The target is a YraN family protein from Actinomycetaceae.

Target sequence: MSVNITTDTTQKIGRNGEAAAARFLEQRGYAIVAANWRNGRDGEIDLIATIDDLIVFVEVKTRRRIGAHGALEAVSPLKLARMQRVALAWLAHAGELSARYRFDVIGVHVAPGLEPAFAWLQDVAQ

Starting minibinder: MTKKERREVKRLMRKLKEKVPGNVEIVKRNGSEFLIIRVGGMKIEVDLELTDELVEVAELILKER

Folding the sequences together gives this model.
């Protein structure tokens, strides 16, 4: 468990988007269990959260508010397969191979001087 | 949100309610309003301030079938 949010300037946009998504989920009753969890060459899961006895693997896409869209575009079958492999590795690592789990996408739309706005797709792997 | 954008959102909501009856609603959370759509076992929540995303989601749903 180690979601760390820093104020370093050059990394703020990406980490600010993930931090905003984490806070968005926490406001909805989720607990953040991990951020940027990597399994070798398969890649990483941006956020891992829990609610009740459900584990949620989250892809976070950060966009500027104007002129950008596509945060809600479907995760490609290839990307989803990679996420599933990383998620399985985490479940094994955490001793949770029989847990219920779900994959979500959160789009975070940012602009200077505005609070982030969110788009949230739940259960995209069905 | 502009008056033009509000009219567009209302138009999209009407079409969405025809396409997926009983599965479209607006909820208010912490001062923000979200369009919630349930389709195919998926739940989609989009801040109403994100007009471009709302149009994109609506077009995808309305295109099905």
């Amino acid at each position: 468990m180690s979601v760390n949010i820093t104020t370093d300037t050059t990394q703020k946009i990406g980490r600010n988007g993930e931090a905003a998504a984490a806070r968005f989920l926490e406001q909805r009753g989720y607990a953040i269990v991990a951020a940027n969890w990597r399994n070798g060459r398969d890649g990483e899961i941006d956020l891992i959260a829990t609610i009740d006895d459900l584990i949620v693997f989250v892809e976070v896409k950060t966009r500027r508010r104007i002129g950008a869209h596509g945060a809600l575009e479907a995760v490609s079958p290839l990307k989803l397969a990679r996420m599933q492999r990383v998620a399985l590795a985490w479940l094994a690592h955490a001793g949770e191979l029989s847990a219920r789990y779900r994959f979500d996408v959160i789009g975070v739309h940012v602009a200077p001087g505005l609070e982030p706005a969110f788009a949230w797709l739940q259960d995209v792997a069905q | 949100m502009t008056k033009k954008e509000r009219r567009e959102v209302k138009r999209l909501m009407r079409k969405l309610k025809e396409k997926v009856p009983g599965n479209v609603e607006i909820v208010k959370r912490n001062g923000s309003e979200f369009l919630i759509i349930r389709v195919g076992g998926m739940k989609i929540e989009v801040d109403l301030e994100l007009t471009d995303e709302l149009v994109e989601v609506a077009e995808l749903i309305l295109k099905e079938r």

All structures and outcomes here are computational predictions, with no experiment behind them.

The first mutant combines Glu45Pro and Glu53Ile. Glu45, on the binder's third strand, pairs its backbone with target Trp120, rests against that residue and forms a salt bridge with target Arg28. Glu53, on the second helix, hydrogen-bonds to the target's His109 and Ala71 backbone and touches Leu72. The pair is predicted to be severely damaging, and no reliable complex emerges. Proline lacks the backbone NH used in strand pairing, which makes it a suspect, but the swaps aren't separated.

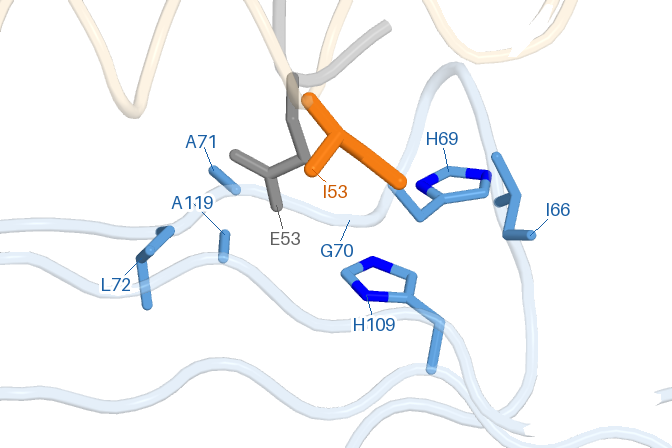
Glu53Ile near target Ala71, Leu72 and His109, with the old side chain gray, the new one orange and target residues blue. Here and below, any dashes link polar atoms that lie close in one sampled model; the text follows the consensus of the predictions, so the two can differ.

Glu45Asp alone shortens the acid that reaches target Arg28 and lies against Trp120. It is predicted to be neutral, so the starting design remains the current lead. Aspartate keeps the backbone pairing and packing with Trp120 but loses the salt bridge, which suggests that this particular ion pair is dispensable.

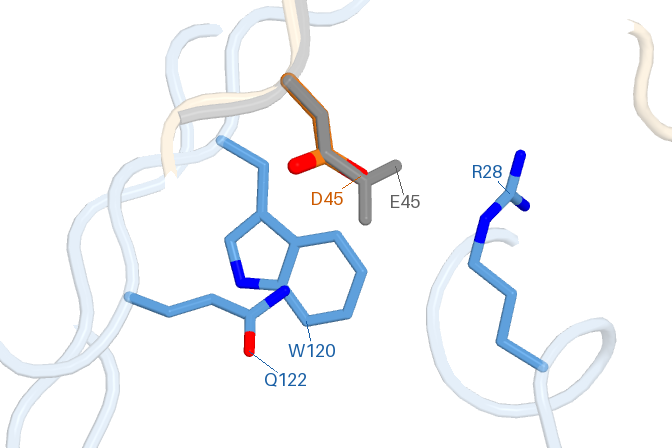
Glu45Asp with target Arg28, Trp120 and Gln122.

Val46Ile enlarges the neighbouring strand residue, which sits against target Ala119. The modelled interaction is essentially unchanged, and the swap is not kept. Isoleucine still meets Ala119, while binder Glu53 trades its packing against target His109 for Gly70. Either beta-branched side chain seems to suit this spot.

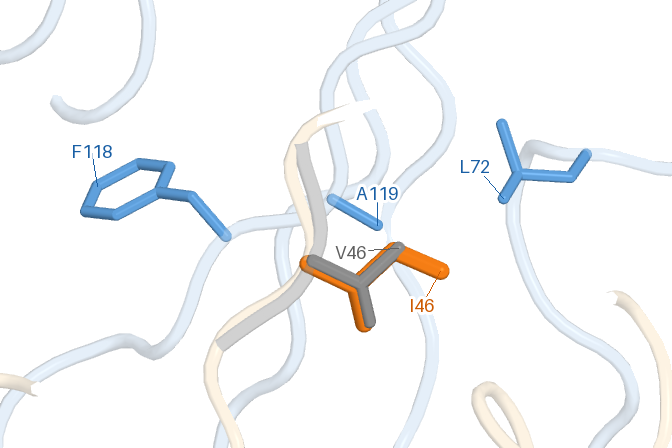
Val46Ile with target Leu72, Phe118 and Ala119.

Met42Ala and Asp47Trp alter both ends of the third strand. Met42 covers target Leu121, while Asp47 touches target Ala117 and pairs its backbone with Phe118. This mutant underperforms badly in silico and has no dependable binding mode. Lost hydrophobic cover, crowding by tryptophan, or both could be responsible.

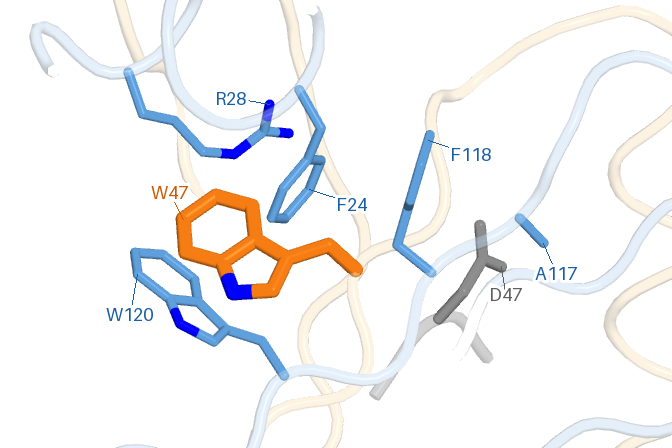
Asp47Trp with target Ala117, Phe118 and Trp120.

Lys63Arg changes a residue late in the second helix that has no lasting contact with the target. The swap is predicted to be tolerated, without any gain, and is left behind. Arginine makes no consistent contact either, as you might expect when the same charge stays away from the interface.

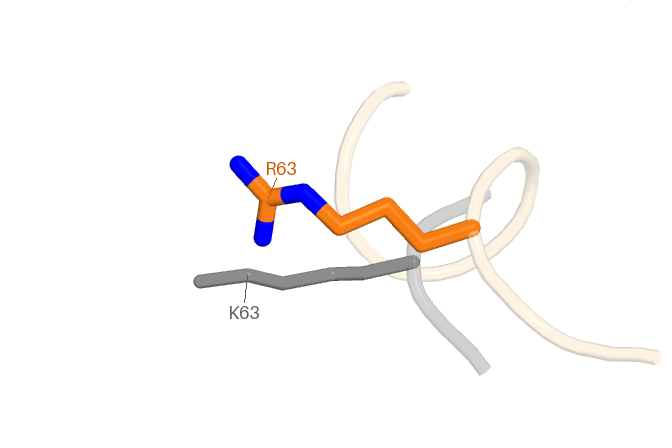
Lys63Arg, with no target residue near enough to draw.

Val57Ile adds a carbon where the same helix leans on target Leu72. Predicted binding stays about level, and the current lead stands. Isoleucine keeps the Leu72 contact. Elsewhere, binder Glu53 settles against target Ala71, and binder Gly41 loses its backbone hydrogen bond to target Gln126. The extra bulk apparently fits but adds little.

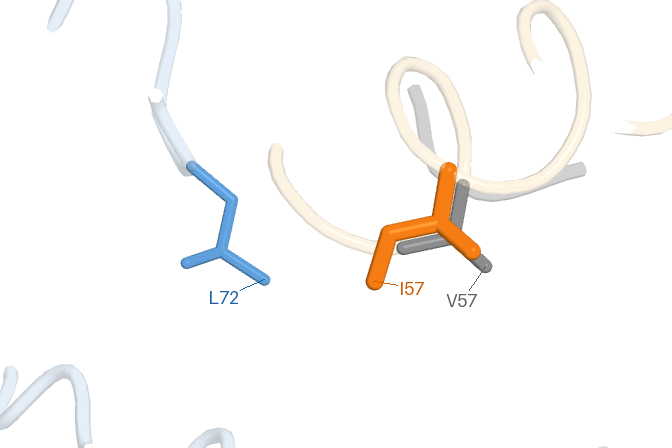
Val57Ile beside target Leu72.

Leu50Ala trims the loop residue between the third strand and second helix, which nestles against target His109, Ala117 and Phe118. It is predicted to diminish binding, and the binder can no longer be placed with confidence. A methyl group is probably too small to fill the space that leucine occupies.

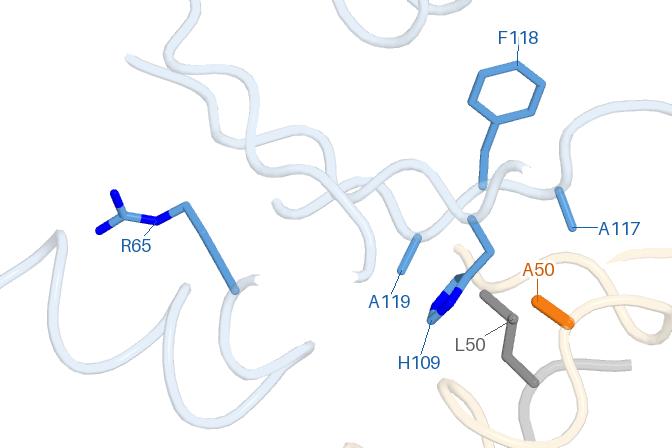
Leu50Ala with target His109, Ala117 and Phe118.

Phe34Asp comes together with Leu50Thr. Phe34, on the binder's second strand, lies against target Phe24, and Leu50 fills the patch just described. The combination is predicted to be strongly deleterious, leaving no trustworthy pose. Both swaps replace a large hydrophobic group with a smaller polar one, so lost packing is a plausible cause, though the share of each is unknown.

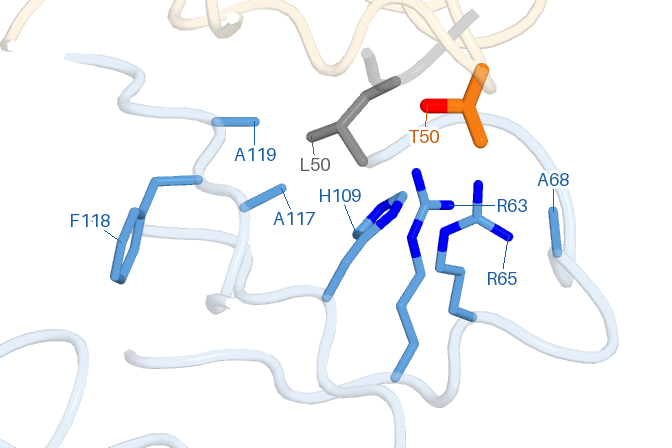
Leu50Thr with target His109, Ala117 and Phe118.

Phe34Leu keeps the residue facing target Phe24 hydrophobic but removes its ring. The modelled interaction gets weaker. Leucine has no persistent hold on the target, and the salt bridge from binder Glu45 to target Arg28 disappears. New contacts from binder Met42 to target Val124 and binder Asp52 to target Gly67 don't compensate. Phenylalanine's reach and flat face likely matter here.

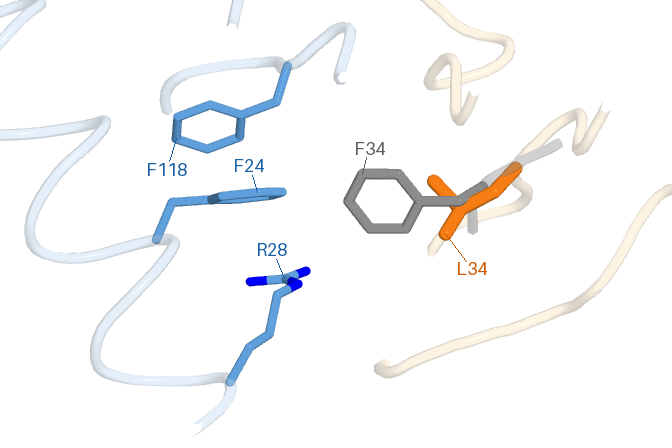
Phe34Leu with target Phe24, Arg28 and Phe118.

Glu45Leu puts a hydrocarbon in place of the acid that meets target Arg28 and Trp120. It underperforms in silico, with no well-defined complex. Since aspartate manages without the salt bridge, losing that bond is unlikely to be the whole explanation. A polar, negative group may simply suit the surroundings of Arg28 better.

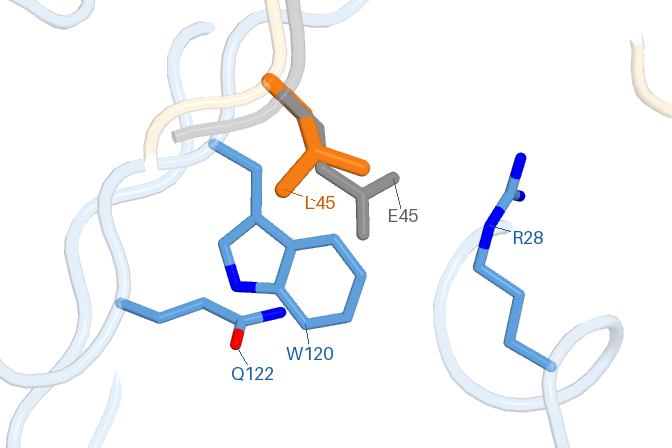
Glu45Leu with target Arg28, Trp120 and Gln122.

Lys43Gly and Asp47Glu change residues that pair their backbones with target Gln122 and Phe118, respectively. Lys43 also lies along Gln122, and Asp47 against target Ala117. Together they are predicted to diminish binding sharply, and the model offers no convincing arrangement. Glycine could loosen the strand, or the longer acid could fit poorly, and this mutant can't tell those apart.

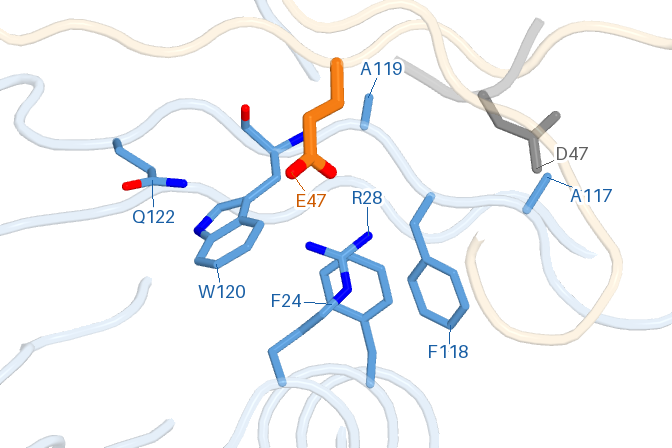
Asp47Glu, overlaid on the earlier design's pose, with target Ala117, Phe118 and Trp120.

Glu53Val and Leu60Lys both sit on the second helix. Glu53 touches target Leu72 and hydrogen-bonds to His109 and the Ala71 backbone, whereas Leu60 has no regular partner. The pair is predicted to be highly advantageous and becomes the current lead, carrying both swaps forward.

Val53 only grazes target Ala68, Ala71, His109 and Ala119, and Lys60 just brushes Leu72. Binder Met42 gains contact with target Val124 and binder Glu56 with target Gly70, while binder Ile44 slips off target Leu121. These modest contacts don't explain so large a gain. Valine may avoid the cost of burying an acid in a largely nonpolar patch, and lysine may suit the nearby target Glu73, but neither swap is tested alone.

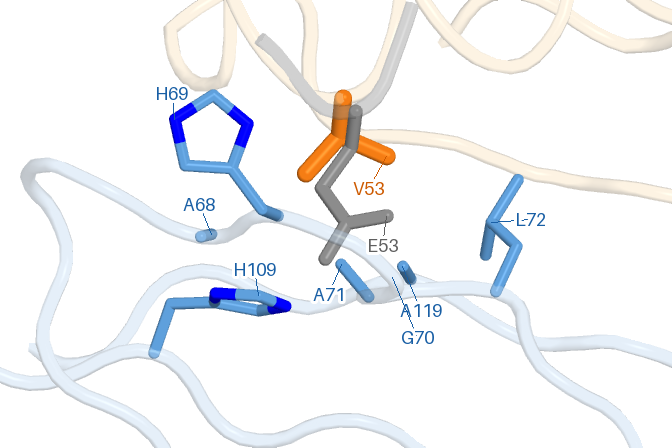
Glu53Val with target Ala68, Ala71, Leu72, His109 and Ala119.

On this new background, Phe34Glu removes the ring facing target Phe24, and Lys60Leu reverts the lysine that skims target Leu72. The result is predicted to be deleterious, so the current lead holds. Glu34 forms a salt bridge with target Arg28 as binder Glu45 loses its own and hydrogen-bonds to target Gln122. Leu60 rests on Leu72, and binder Glu49 pairs with target Arg65. The new ion pairs may not make up for the missing ring, although losing the lysine could also contribute.

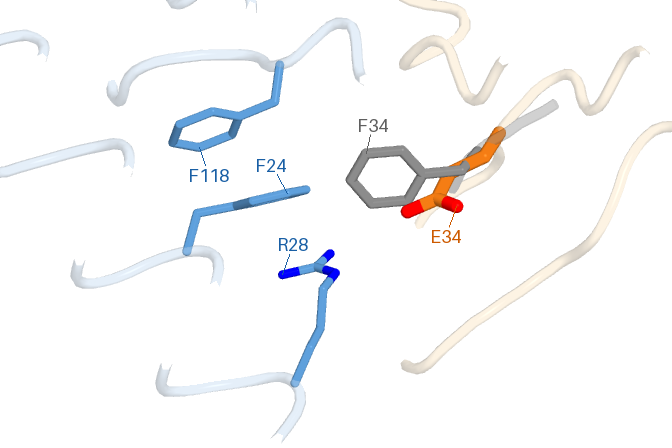
Phe34Glu with target Phe24, Arg28 and Phe118.

Arg29Phe changes a residue on the binder's first strand that presses against target Arg28, placing two positive charges close together. The swap is predicted to boost binding and joins the current lead. Phe29 lies against both Gln27 and Arg28 of the target helix. It probably relieves the repulsion while offering a flat surface that suits these long side chains.

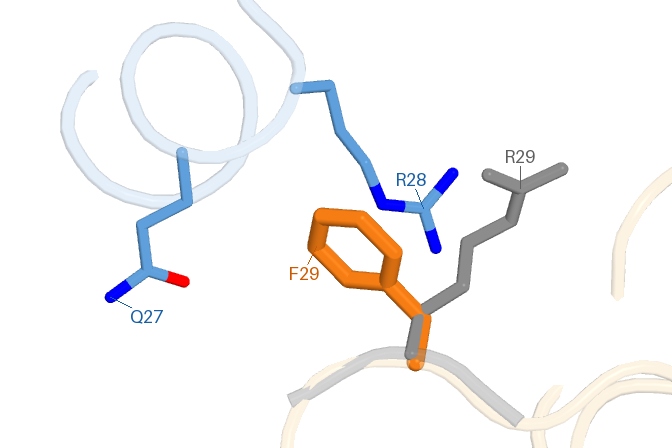
Arg29Phe with target Gln27 and Arg28.

Phe34Trp enlarges the ring that meets target Phe24. The modelled interaction gets weaker, and phenylalanine stays. Tryptophan keeps Phe24 and also reaches target Phe118. Binder Glu45 gains a hydrogen bond to target Gln122, but binder Asn30 loses one to target Gln27. The bigger ring may nudge its neighbours out of position, so with leucine also falling short, this site seems to need a close match in size and shape.

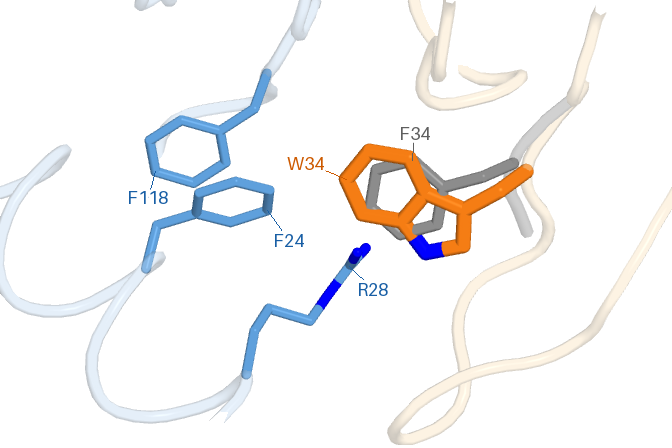
Phe34Trp with target Phe24, Arg28 and Phe118.

Glu45Gly removes the side chain that bridges to target Arg28 and lies against Trp120. It is predicted to be very damaging and is discarded. The backbone still pairs with Trp120, but the side-chain contacts are gone. Binder Phe34 picks up target Phe118, while binder Leu50 loses it and binder Met42 leaves target Val124. Backbone pairing alone appears insufficient, and glycine's flexibility may unsettle the whole strand.

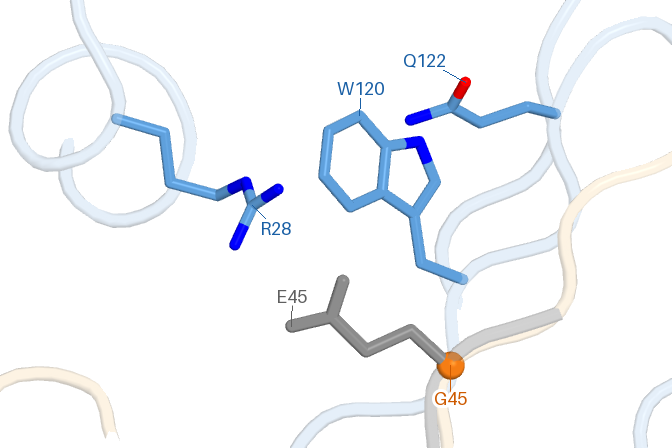
Glu45Gly with target Arg28, Trp120 and Gln122.

The best design overall carries Arg29Phe, Glu53Val and Leu60Lys, and it far outperforms the starting binder in silico. In its confidently predicted interface, Val53 rests against target Leu72, Lys60 forms a salt bridge with target Glu73, and Ile44 is back against target Leu121.

Final sequence: MTKKERREVKRLMRKLKEKVPGNVEIVKFNGSEFLIIRVGGMKIEVDLELTDVLVEVAEKILKER

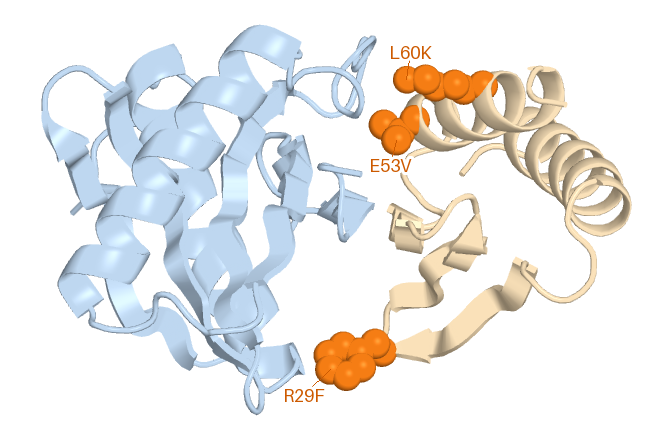
The final complex, with the target pale blue, the binder pale orange and the side chains that differ from the start as orange spheres.

For this target, the predictions favor a binder strand whose residues 43, 45 and 47 pair their backbones with target Gln122, Trp120 and Phe118. Position 45 does best with an acid, either glutamate or aspartate, and 46 accepts valine or isoleucine. Met42 and Ile44 cover target Leu121, and a full-sized hydrophobe such as Leu50 fills the patch at target His109, Ala117 and Phe118.

On one flank, the models prefer phenylalanine at binder positions 29 and 34, against the target helix bearing Phe24, Gln27 and Arg28. On the other, they favor Val53 and Lys60 together, near target Leu72 and Glu73, with valine or isoleucine at 57. They argue against glycine, leucine and probably proline at 45, shrinking Leu50, a smaller or larger substitute for Phe34, and a positive charge at 29 beside target Arg28.